# Recognizing the helical face of a RelE/ParE family toxin

A protein surface that mixes hydrocarbon with negative charge poses a double problem. Its partner must shield the nonpolar groups from water without stranding a carboxylate that was better off solvated. The site studied here, on a type II toxin-antitoxin system RelE/ParE family toxin from an Omnitrophica bacterium, was such a surface: helices bearing aromatic, aliphatic and acidic side chains, bordered by a strand.

Target sequence: MKSFEIVIQDSAIREMEVAYEWIADEAPMAATNWYNGCIDAVESLREFPKRCPLAPENEFFKPEIRQLLYGERNHAYRILFTIHKNSVHILHVRHGAMRWLGEEN

Starting minibinder, 72 residues: DDRRREIREVIRRLKEALEIARRQGNRAAEAQVESALARFQKAVRSRSDSTLSALIRLFRRIAARMLARLRR

Backbone model:
Amino acid sequence: MKSFEIVIQDSAIREMEVAYEWIADEAPMAATNWYNGCIDAVESLREFPKRCPLAPENEFFKPEIRQLLYGERNHAYRILFTIHKNSVHILHVRHGAMRWLGEEN
Amino acid sequence: DDRRREIREVIRRLKEALEIARRQGNRAAEAQVESALARFQKAVRSRSDSTLSALIRLFRRIAARMLARLRR
Repeated sequence: MKSFEIVIQDSAIREMEVAYEWIADEAPMAATNWYNGCIDAVESLREFPKRCPLAPENEFFKPEIRQLLYGERNHAYRILFTIHKNSVHILHVRHGAMRWLGEEN
Repeated sequence: DDRRREIREVIRRLKEALEIARRQGNRAAEAQVESALARFQKAVRSRSDSTLSALIRLFRRIAARMLARLRR
């Protein structure tokens, strides 16, 4: 199987740190578990990254931006990435409820 | 090199946090630090080629925050 190199941009690292702190205020153990699960999700993109659909933001950008959903229900995060040659570039990790059009609940 | 030095520093700070949590009798913090240390050491051994430096930066931040919370 083809394996892609993962490159996490500083913006994504900072967003992961913010998410960690947000969760850690209420549940420090859950925050650690979230963080490690997020890393595992990012690592999974080494294989078959094109399985992930294009992100809604793609309407405004020329490079294909894809998203990987990580988490459950009220704690779903969007891992936004692009693929360039043999690399997957992780651009953002954003809380899904705050960024999706029409998300009301 | 710089990467190996950074790894050692992250481990050192996590072990420092563990010692502080144990002195305080703070079992919840002790468990959290033990988990972070184990996960970092596993990540370093299993290495994701291009993400290792990013992982080191994240765990440096986690260690610093654990220390800051424990020293209050």

At the outset, the binder's helix 3 lay along the target's Ile13, Tyr20 and Tyr35, with arginines paired to its Asp10, Glu17 and Glu21. Helix 2 reached the target's Pro28, Met29 and Asn36. Each variant carried one mutation and was compared with the reference, the best design up to that point. All structures and binding effects were model predictions, and experiments might tell a different story.

## Helix 2 and the middle of helix 3

The first mutation, p.Ser35Glu, placed a carboxylate on binder helix 2, where the serine had no lasting contact with the target. It was expected to make little difference to binding, and the starting design remained the reference. The glutamate found no partner either, which probably left its charge in water. Elsewhere, binder Phe59 lost touch with target Tyr35.

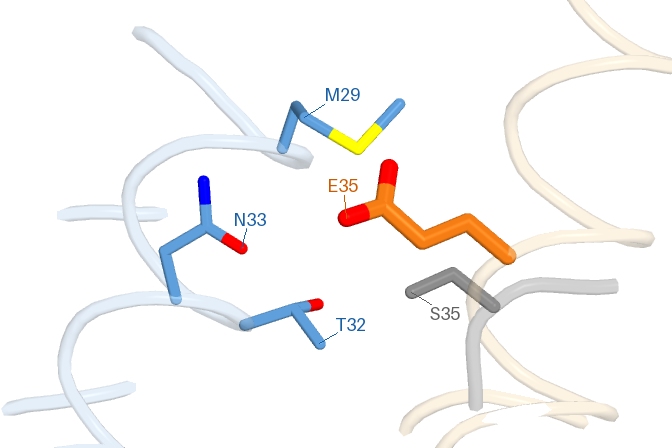
The p.Ser35Glu site with target Met29, Thr32 and Asn33; in the close-ups, the old side chain is gray, the new one orange and target residues blue. Dashes in these pictures mark polar contacts in a single prediction; the text follows the consensus of the predictions, so the two can differ.

In helix 3, p.Phe59Pro replaced a ring that rested against target Tyr35 in the reference. This was expected to hurt, and it was not kept. The binder could no longer be placed on the target with confidence. Proline lacks the amide hydrogen that a helix needs, so distortion of this contact helix was a plausible cause, although the loss of the ring may also have mattered.

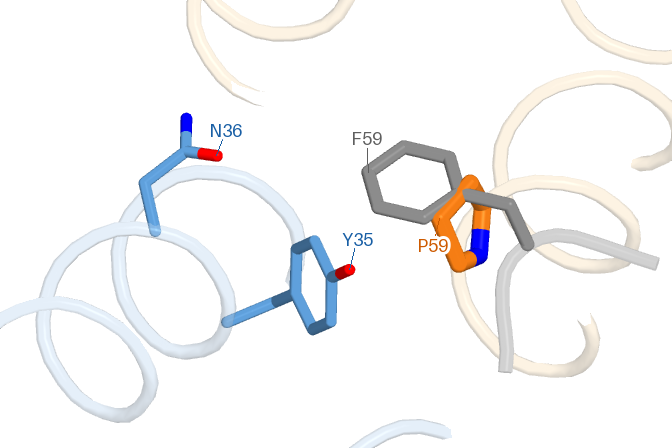
The p.Phe59Pro site with target Tyr35 and Asn36.

The mutation p.Lys42Pro put proline into helix 2, at a lysine that made no stable target contact. It was expected to help greatly, and the variant became the reference. The proline did not engage the target, but the binder shifted as a whole. Binder Ser35 now met target Met29, and binder Arg39 lay against Thr32 and Asn33. In helix 3, Ala54, Leu58 and Phe59 lost contact with target Ile13, Met16 and Tyr35, respectively. The benefit appeared to be indirect, perhaps a change in the shape of helix 2 that allowed better seating.

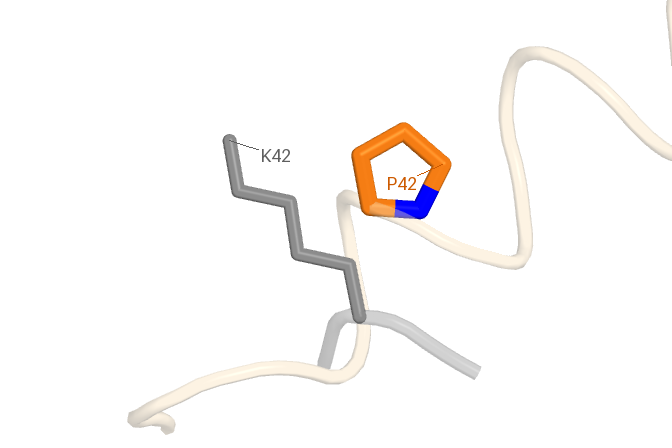
The p.Lys42Pro site, with no target residue near enough to be drawn.

## The loop and the length of helix 3

Near the start of helix 3, binder Thr51 touched target Ile8 and Ile39 and hydrogen-bonded to Glu43. Exchanging its hydroxyl for a methyl group, p.Thr51Val, was expected to hurt severely, so the reference stood. Valine lay against target Ile6 and Glu43 without the hydrogen bond, and binder Arg39 moved from Thr32 and Asn33 to Asn36. Because the two side chains are nearly the same size, the likely fault was a nonpolar group facing a carboxylate that needed a donor.

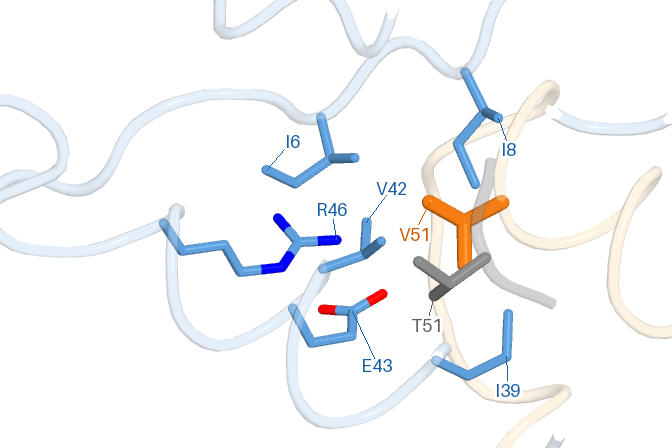
The p.Thr51Val site with target Ile6, Ile8, Ile39, Val42, Glu43 and Arg46.

The mutation p.Ser48Ala removed a hydroxyl from the preceding loop, where the serine bonded to target Glu43 through both backbone and side chain. A large loss of binding was expected, and the mutation was dropped. Alanine held no steady contact, the binder changed position, and its Arg39 left Thr32 and Asn33. The backbone bond vanished too, which suggested that the hydroxyl had helped hold the loop against the carboxylate.

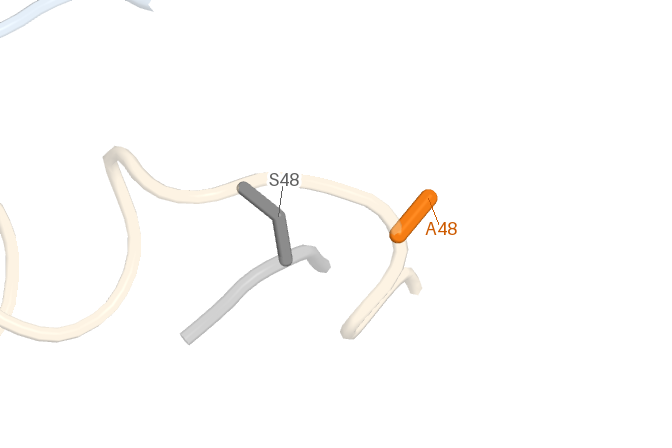
The p.Ser48Ala site, with the old binder superimposed on the new placement and no target residue close enough to show.

Binder Leu55, in helix 3, nestled against target Tyr35 and Ile39. The variant p.Leu55Gly, which had no side chain there, was expected to hurt badly and was set aside. Glycine offered only a backbone hydrogen bond to Tyr35. Binder Thr51, Ala54 and Leu58 picked up contacts with Glu43, Ile13 and Glu17, but these apparently could not replace the leucine's nonpolar surface. Glycine's flexibility may also have weakened the helix.

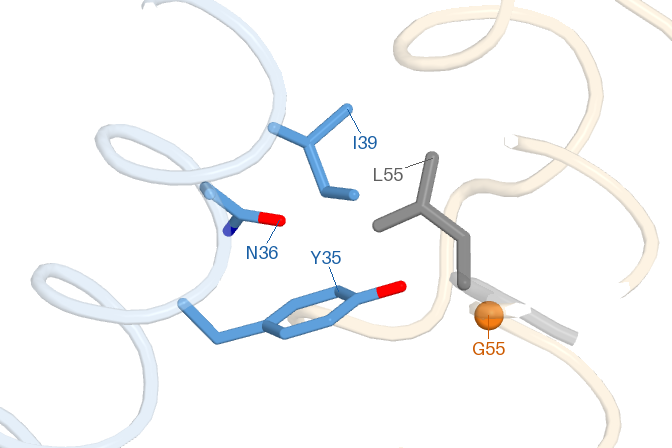
The p.Leu55Gly site with target Tyr35, Asn36 and Ile39.

Farther along the helix, p.Ile62Phe substituted an aromatic ring for an isoleucine that leaned on target Tyr20. This was expected to hurt considerably, leaving the reference unchanged. Despite its size, phenylalanine only grazed Tyr20 and Thr32. Binder Arg61 came against Tyr20, while Arg39 lost contacts with Thr32, Asn33 and Asn36. The rigid ring probably could not reproduce the fit of the compact, branched side chain.

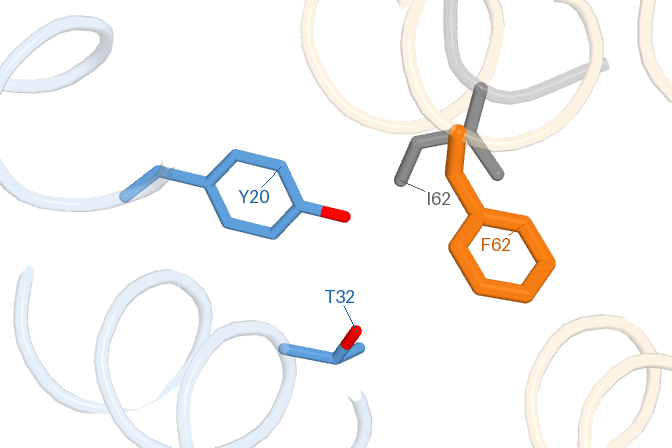
The p.Ile62Phe site with target Tyr20 and Thr32.

Binder Arg57, also in helix 3, formed salt bridges with target Asp10 and Glu17 and lay along Ile13 and Glu17. Its replacement in p.Arg57Tyr was expected to hurt greatly and was not retained. Tyrosine still touched Glu17, but the salt bridges and the Ile13 contact were gone, and binder Thr51 parted from Ile39. Arginine seemed well matched to this spot, with a hydrocarbon stem for the isoleucine and a cationic tip for the acids.

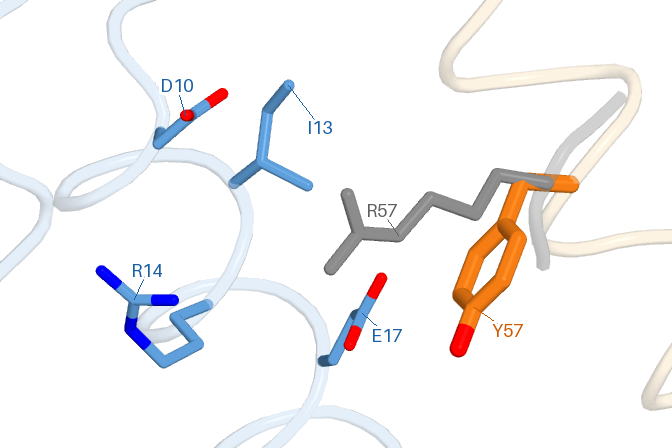
The p.Arg57Tyr site with target Asp10, Ile13, Arg14 and Glu17.

Back in the loop, p.Ser48His put an imidazole in place of the serine that gripped target Glu43. The variant was expected to bind far less well and was discarded. Histidine touched and hydrogen-bonded to target Arg46 instead, while binder Asp49 came close to the like charge of target Glu5. Hydrogen-bonding ability alone was evidently insufficient; the ring was probably too bulky to adopt serine's geometry.

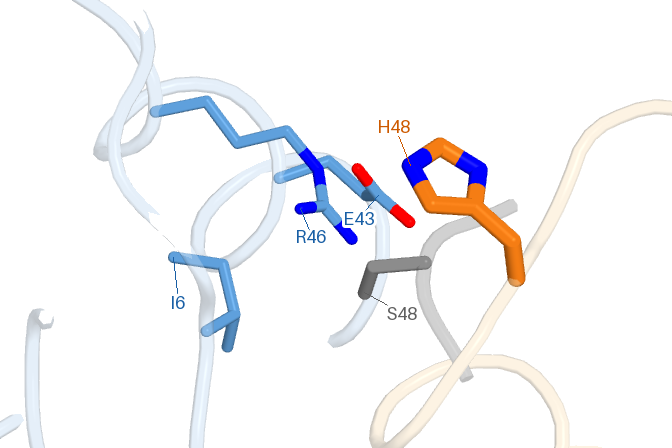
The p.Ser48His site with target Ile6, Glu43 and Arg46.

With p.Leu55Phe, the binder leucine that contacted target Tyr35 and Ile39 became larger and aromatic. This was expected to hurt substantially, and leucine stayed. Phenylalanine kept Ile39 but lost Tyr35, and in helix 2, Ser35 and Arg39 lost contacts with target Met29, Thr32 and Asn33. Together with the glycine result, this pointed to a requirement for a particular shape as well as nonpolar bulk.

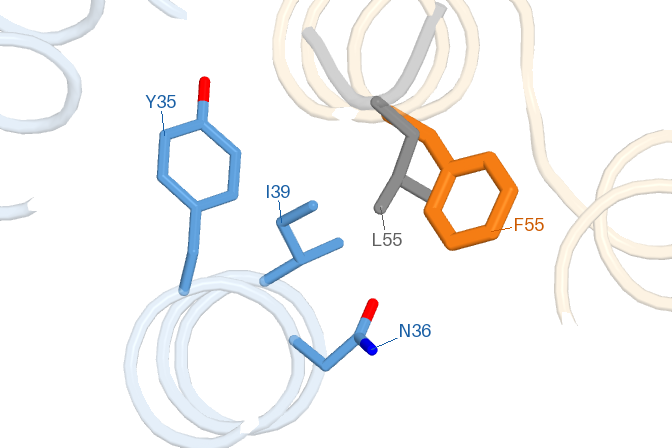
The p.Leu55Phe site with target Tyr35, Asn36 and Ile39.

The mutation p.Ser48Arg introduced a positive charge where the loop serine hydrogen-bonded to target Glu43. It too was expected to hurt severely and was not adopted. No salt bridge to Glu43 formed. The arginine instead sat near target Arg46, where repulsion was likely, and helix 2 lost contacts with Met29, Thr32 and Asn33. Alanine, histidine and arginine had all forfeited the Glu43 bonds, the simplest explanation for their shared outcome.

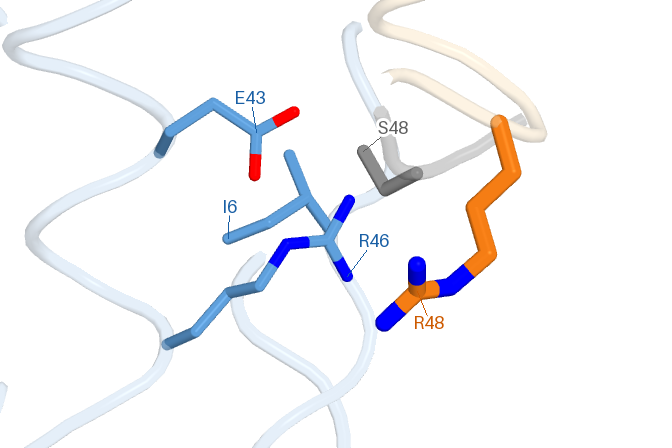
The p.Ser48Arg site with target Ile6, Glu43 and Arg46.

## The flanks of the interface

On helix 2, p.Ala38Glu added an acidic side chain at a position with no persistent target contact. It was expected to help, and this variant, which also carried Pro42, became the reference. The glutamate did not engage the target, and no contacts changed elsewhere, so the interface did not explain the gain. An effect within the arginine-rich binder, such as a better balance of charge, was one possibility.

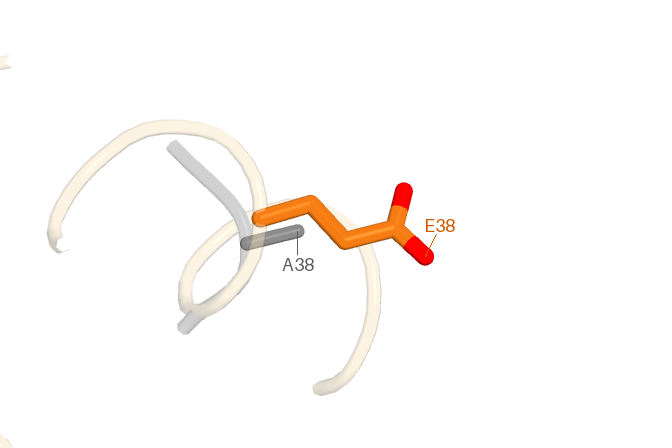
The p.Ala38Glu site, with no target residue within drawing range.

Binder Ser53, in helix 3, likewise had no regular partner on the target. Lengthening it through p.Ser53Arg was expected to hurt, and the reference was kept. The new arginine hydrogen-bonded to the backbone of target Ile8 and formed a salt bridge with Asp10, but binder Arg57 lost its own bridge to Asp10. The two arginines may have competed for one carboxylate, crowding positive charge without adding a net ion pair.

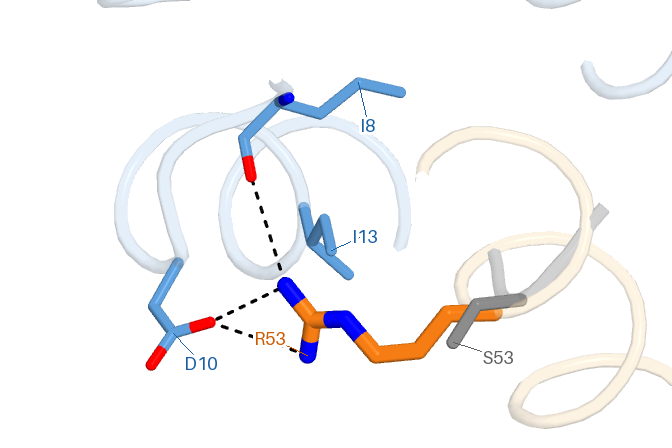
The p.Ser53Arg site with target Ile8, Asp10 and Ile13.

Another arginine was introduced by p.Ala28Arg, at a helix 2 alanine that did not reliably touch the target. This was expected neither to help nor to hurt appreciably, and it was not carried forward. The arginine also stayed clear of the target, presumably too far from its acidic groups for the charge to count.

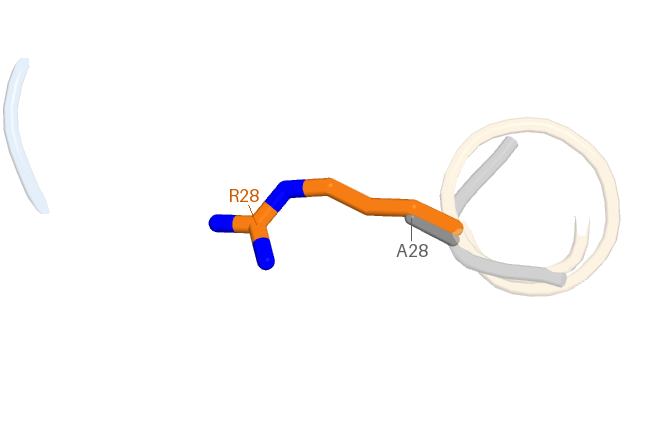
The p.Ala28Arg site, with no target residue close enough to appear.

The mutation p.Arg39Ala shortened a helix 2 residue that lay against target Thr32 and Asn33, hydrogen-bonded to Asn33 and reached Asn36 through its backbone. Binding was expected to stay about the same, and the reference retained its arginine. Alanine preserved only the backbone bond. The side-chain contacts therefore seemed to contribute little, and their loss in earlier, poorer variants was probably a symptom of altered seating rather than the cause of the decline.

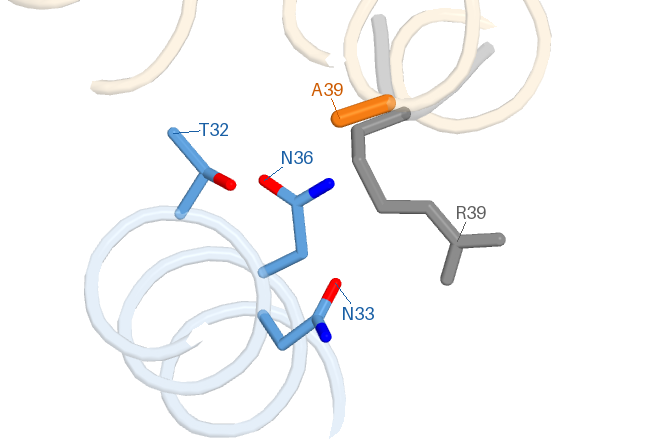
The p.Arg39Ala site with target Thr32, Asn33 and Asn36.

## The first turns of helix 3

Binder Ala54 approached target Tyr35 closely enough for a backbone hydrogen bond. Adding two methyl groups, p.Ala54Val, was expected to hurt greatly and was rejected. No reliable arrangement of the complex emerged, so new contacts could not be assigned. A branched side chain may have been too large for so close an approach, and valine is also less suited to a helix than alanine.

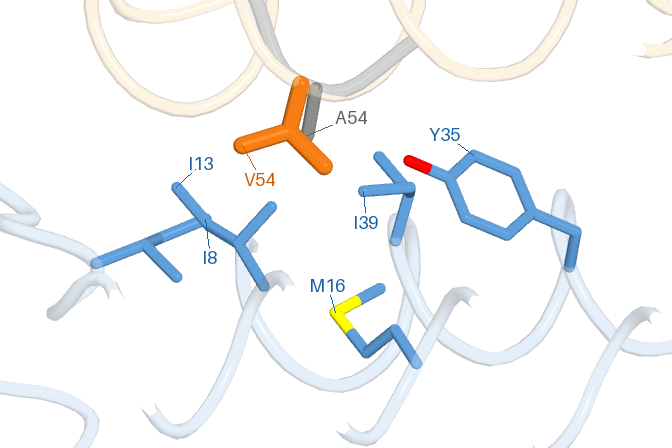
The p.Ala54Val site with target Ile8, Ile13, Met16, Tyr35 and Ile39.

The mutation p.Thr51Val was then made in the reference containing Glu38, where the threonine touched target Ile39 and hydrogen-bonded to Glu43. Once again it was expected to hurt severely, and threonine remained. Valine met Ile6 and Glu43 as before. The binder's loop also suffered: Ser48 lost its backbone bond to Glu43, and Arg47 its salt bridge to Asp40. The same result in both backgrounds supported a central role for the hydroxyl.

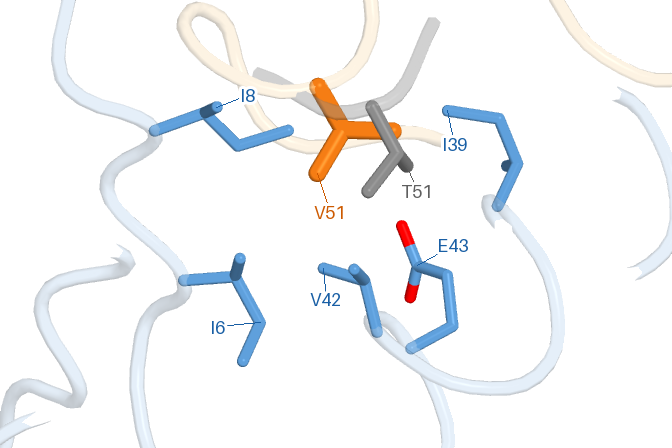
The p.Thr51Val site with target Ile6, Ile8, Ile39, Val42 and Glu43.

In p.Leu55Thr, a shorter, polar residue replaced the binder leucine lying against target Tyr35 and Ile39. The change was expected to hurt markedly and was not kept. Threonine merely brushed Ile39. Binder Arg47 gained contacts with Asn36 and Ile39, while helix 2 lost contacts with Met29, Thr32 and Asn36. Like glycine and phenylalanine, threonine failed to cover both of leucine's partners with its side chain, the likely common defect.

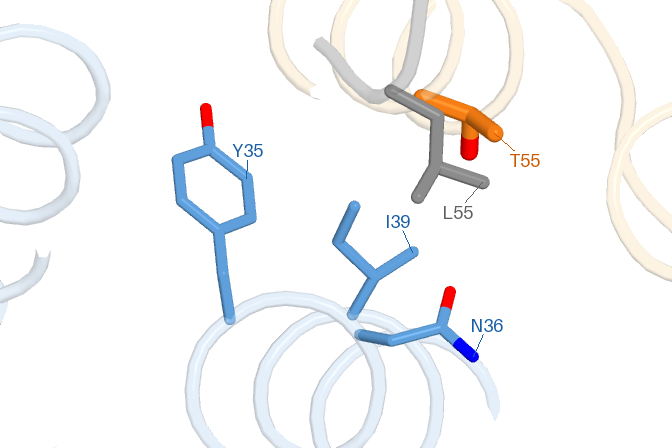
The p.Leu55Thr site with target Tyr35, Asn36 and Ile39.

## The complex as a whole

The best design carried p.Lys42Pro and p.Ala38Glu. It was expected to bind far better than the starting design, and its interface was predicted with confidence, although neither new side chain made steady contact with the target.

Final sequence: DDRRREIREVIRRLKEALEIARRQGNRAAEAQVESALERFQPAVRSRSDSTLSALIRLFRRIAARMLARLRR

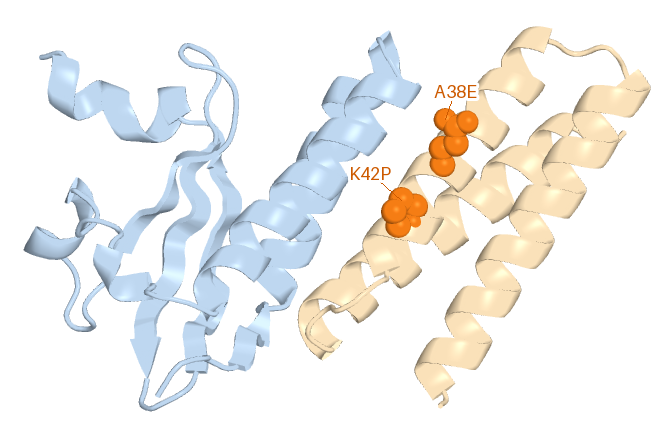
The final complex, with the target pale blue, the binder pale orange and the side chains that differ from the start as orange spheres.

The predictions favored an interface carried by the binder's loop and helix 3. Small hydroxyl-bearing residues, Ser48 and Thr51, served target Glu43. A small Ala54 allowed close approach to target Tyr35, while the aliphatic Leu55 covered Tyr35 and Ile39, and Ile62 fitted against Tyr20. Arg57 supplied positive charge to target Asp10 and Glu17. Binder Leu58 on the two tyrosines, and the salt bridges from Arg47 to Asp40, Arg61 to Glu17 and Glu21, and Arg65 to Glu21, completed the pattern but were not tested by mutation. Helix 2 was more tolerant: the Arg39 side chain appeared dispensable, and Pro42 and Glu38 were favored away from the contact surface.

The predictions disfavored removing either hydroxyl, enlarging binder position 48 or 54, placing aromatic rings at 55, 57 or 62, shortening Leu55, putting proline at 59, and adding an arginine at 53 to compete for target Asp10.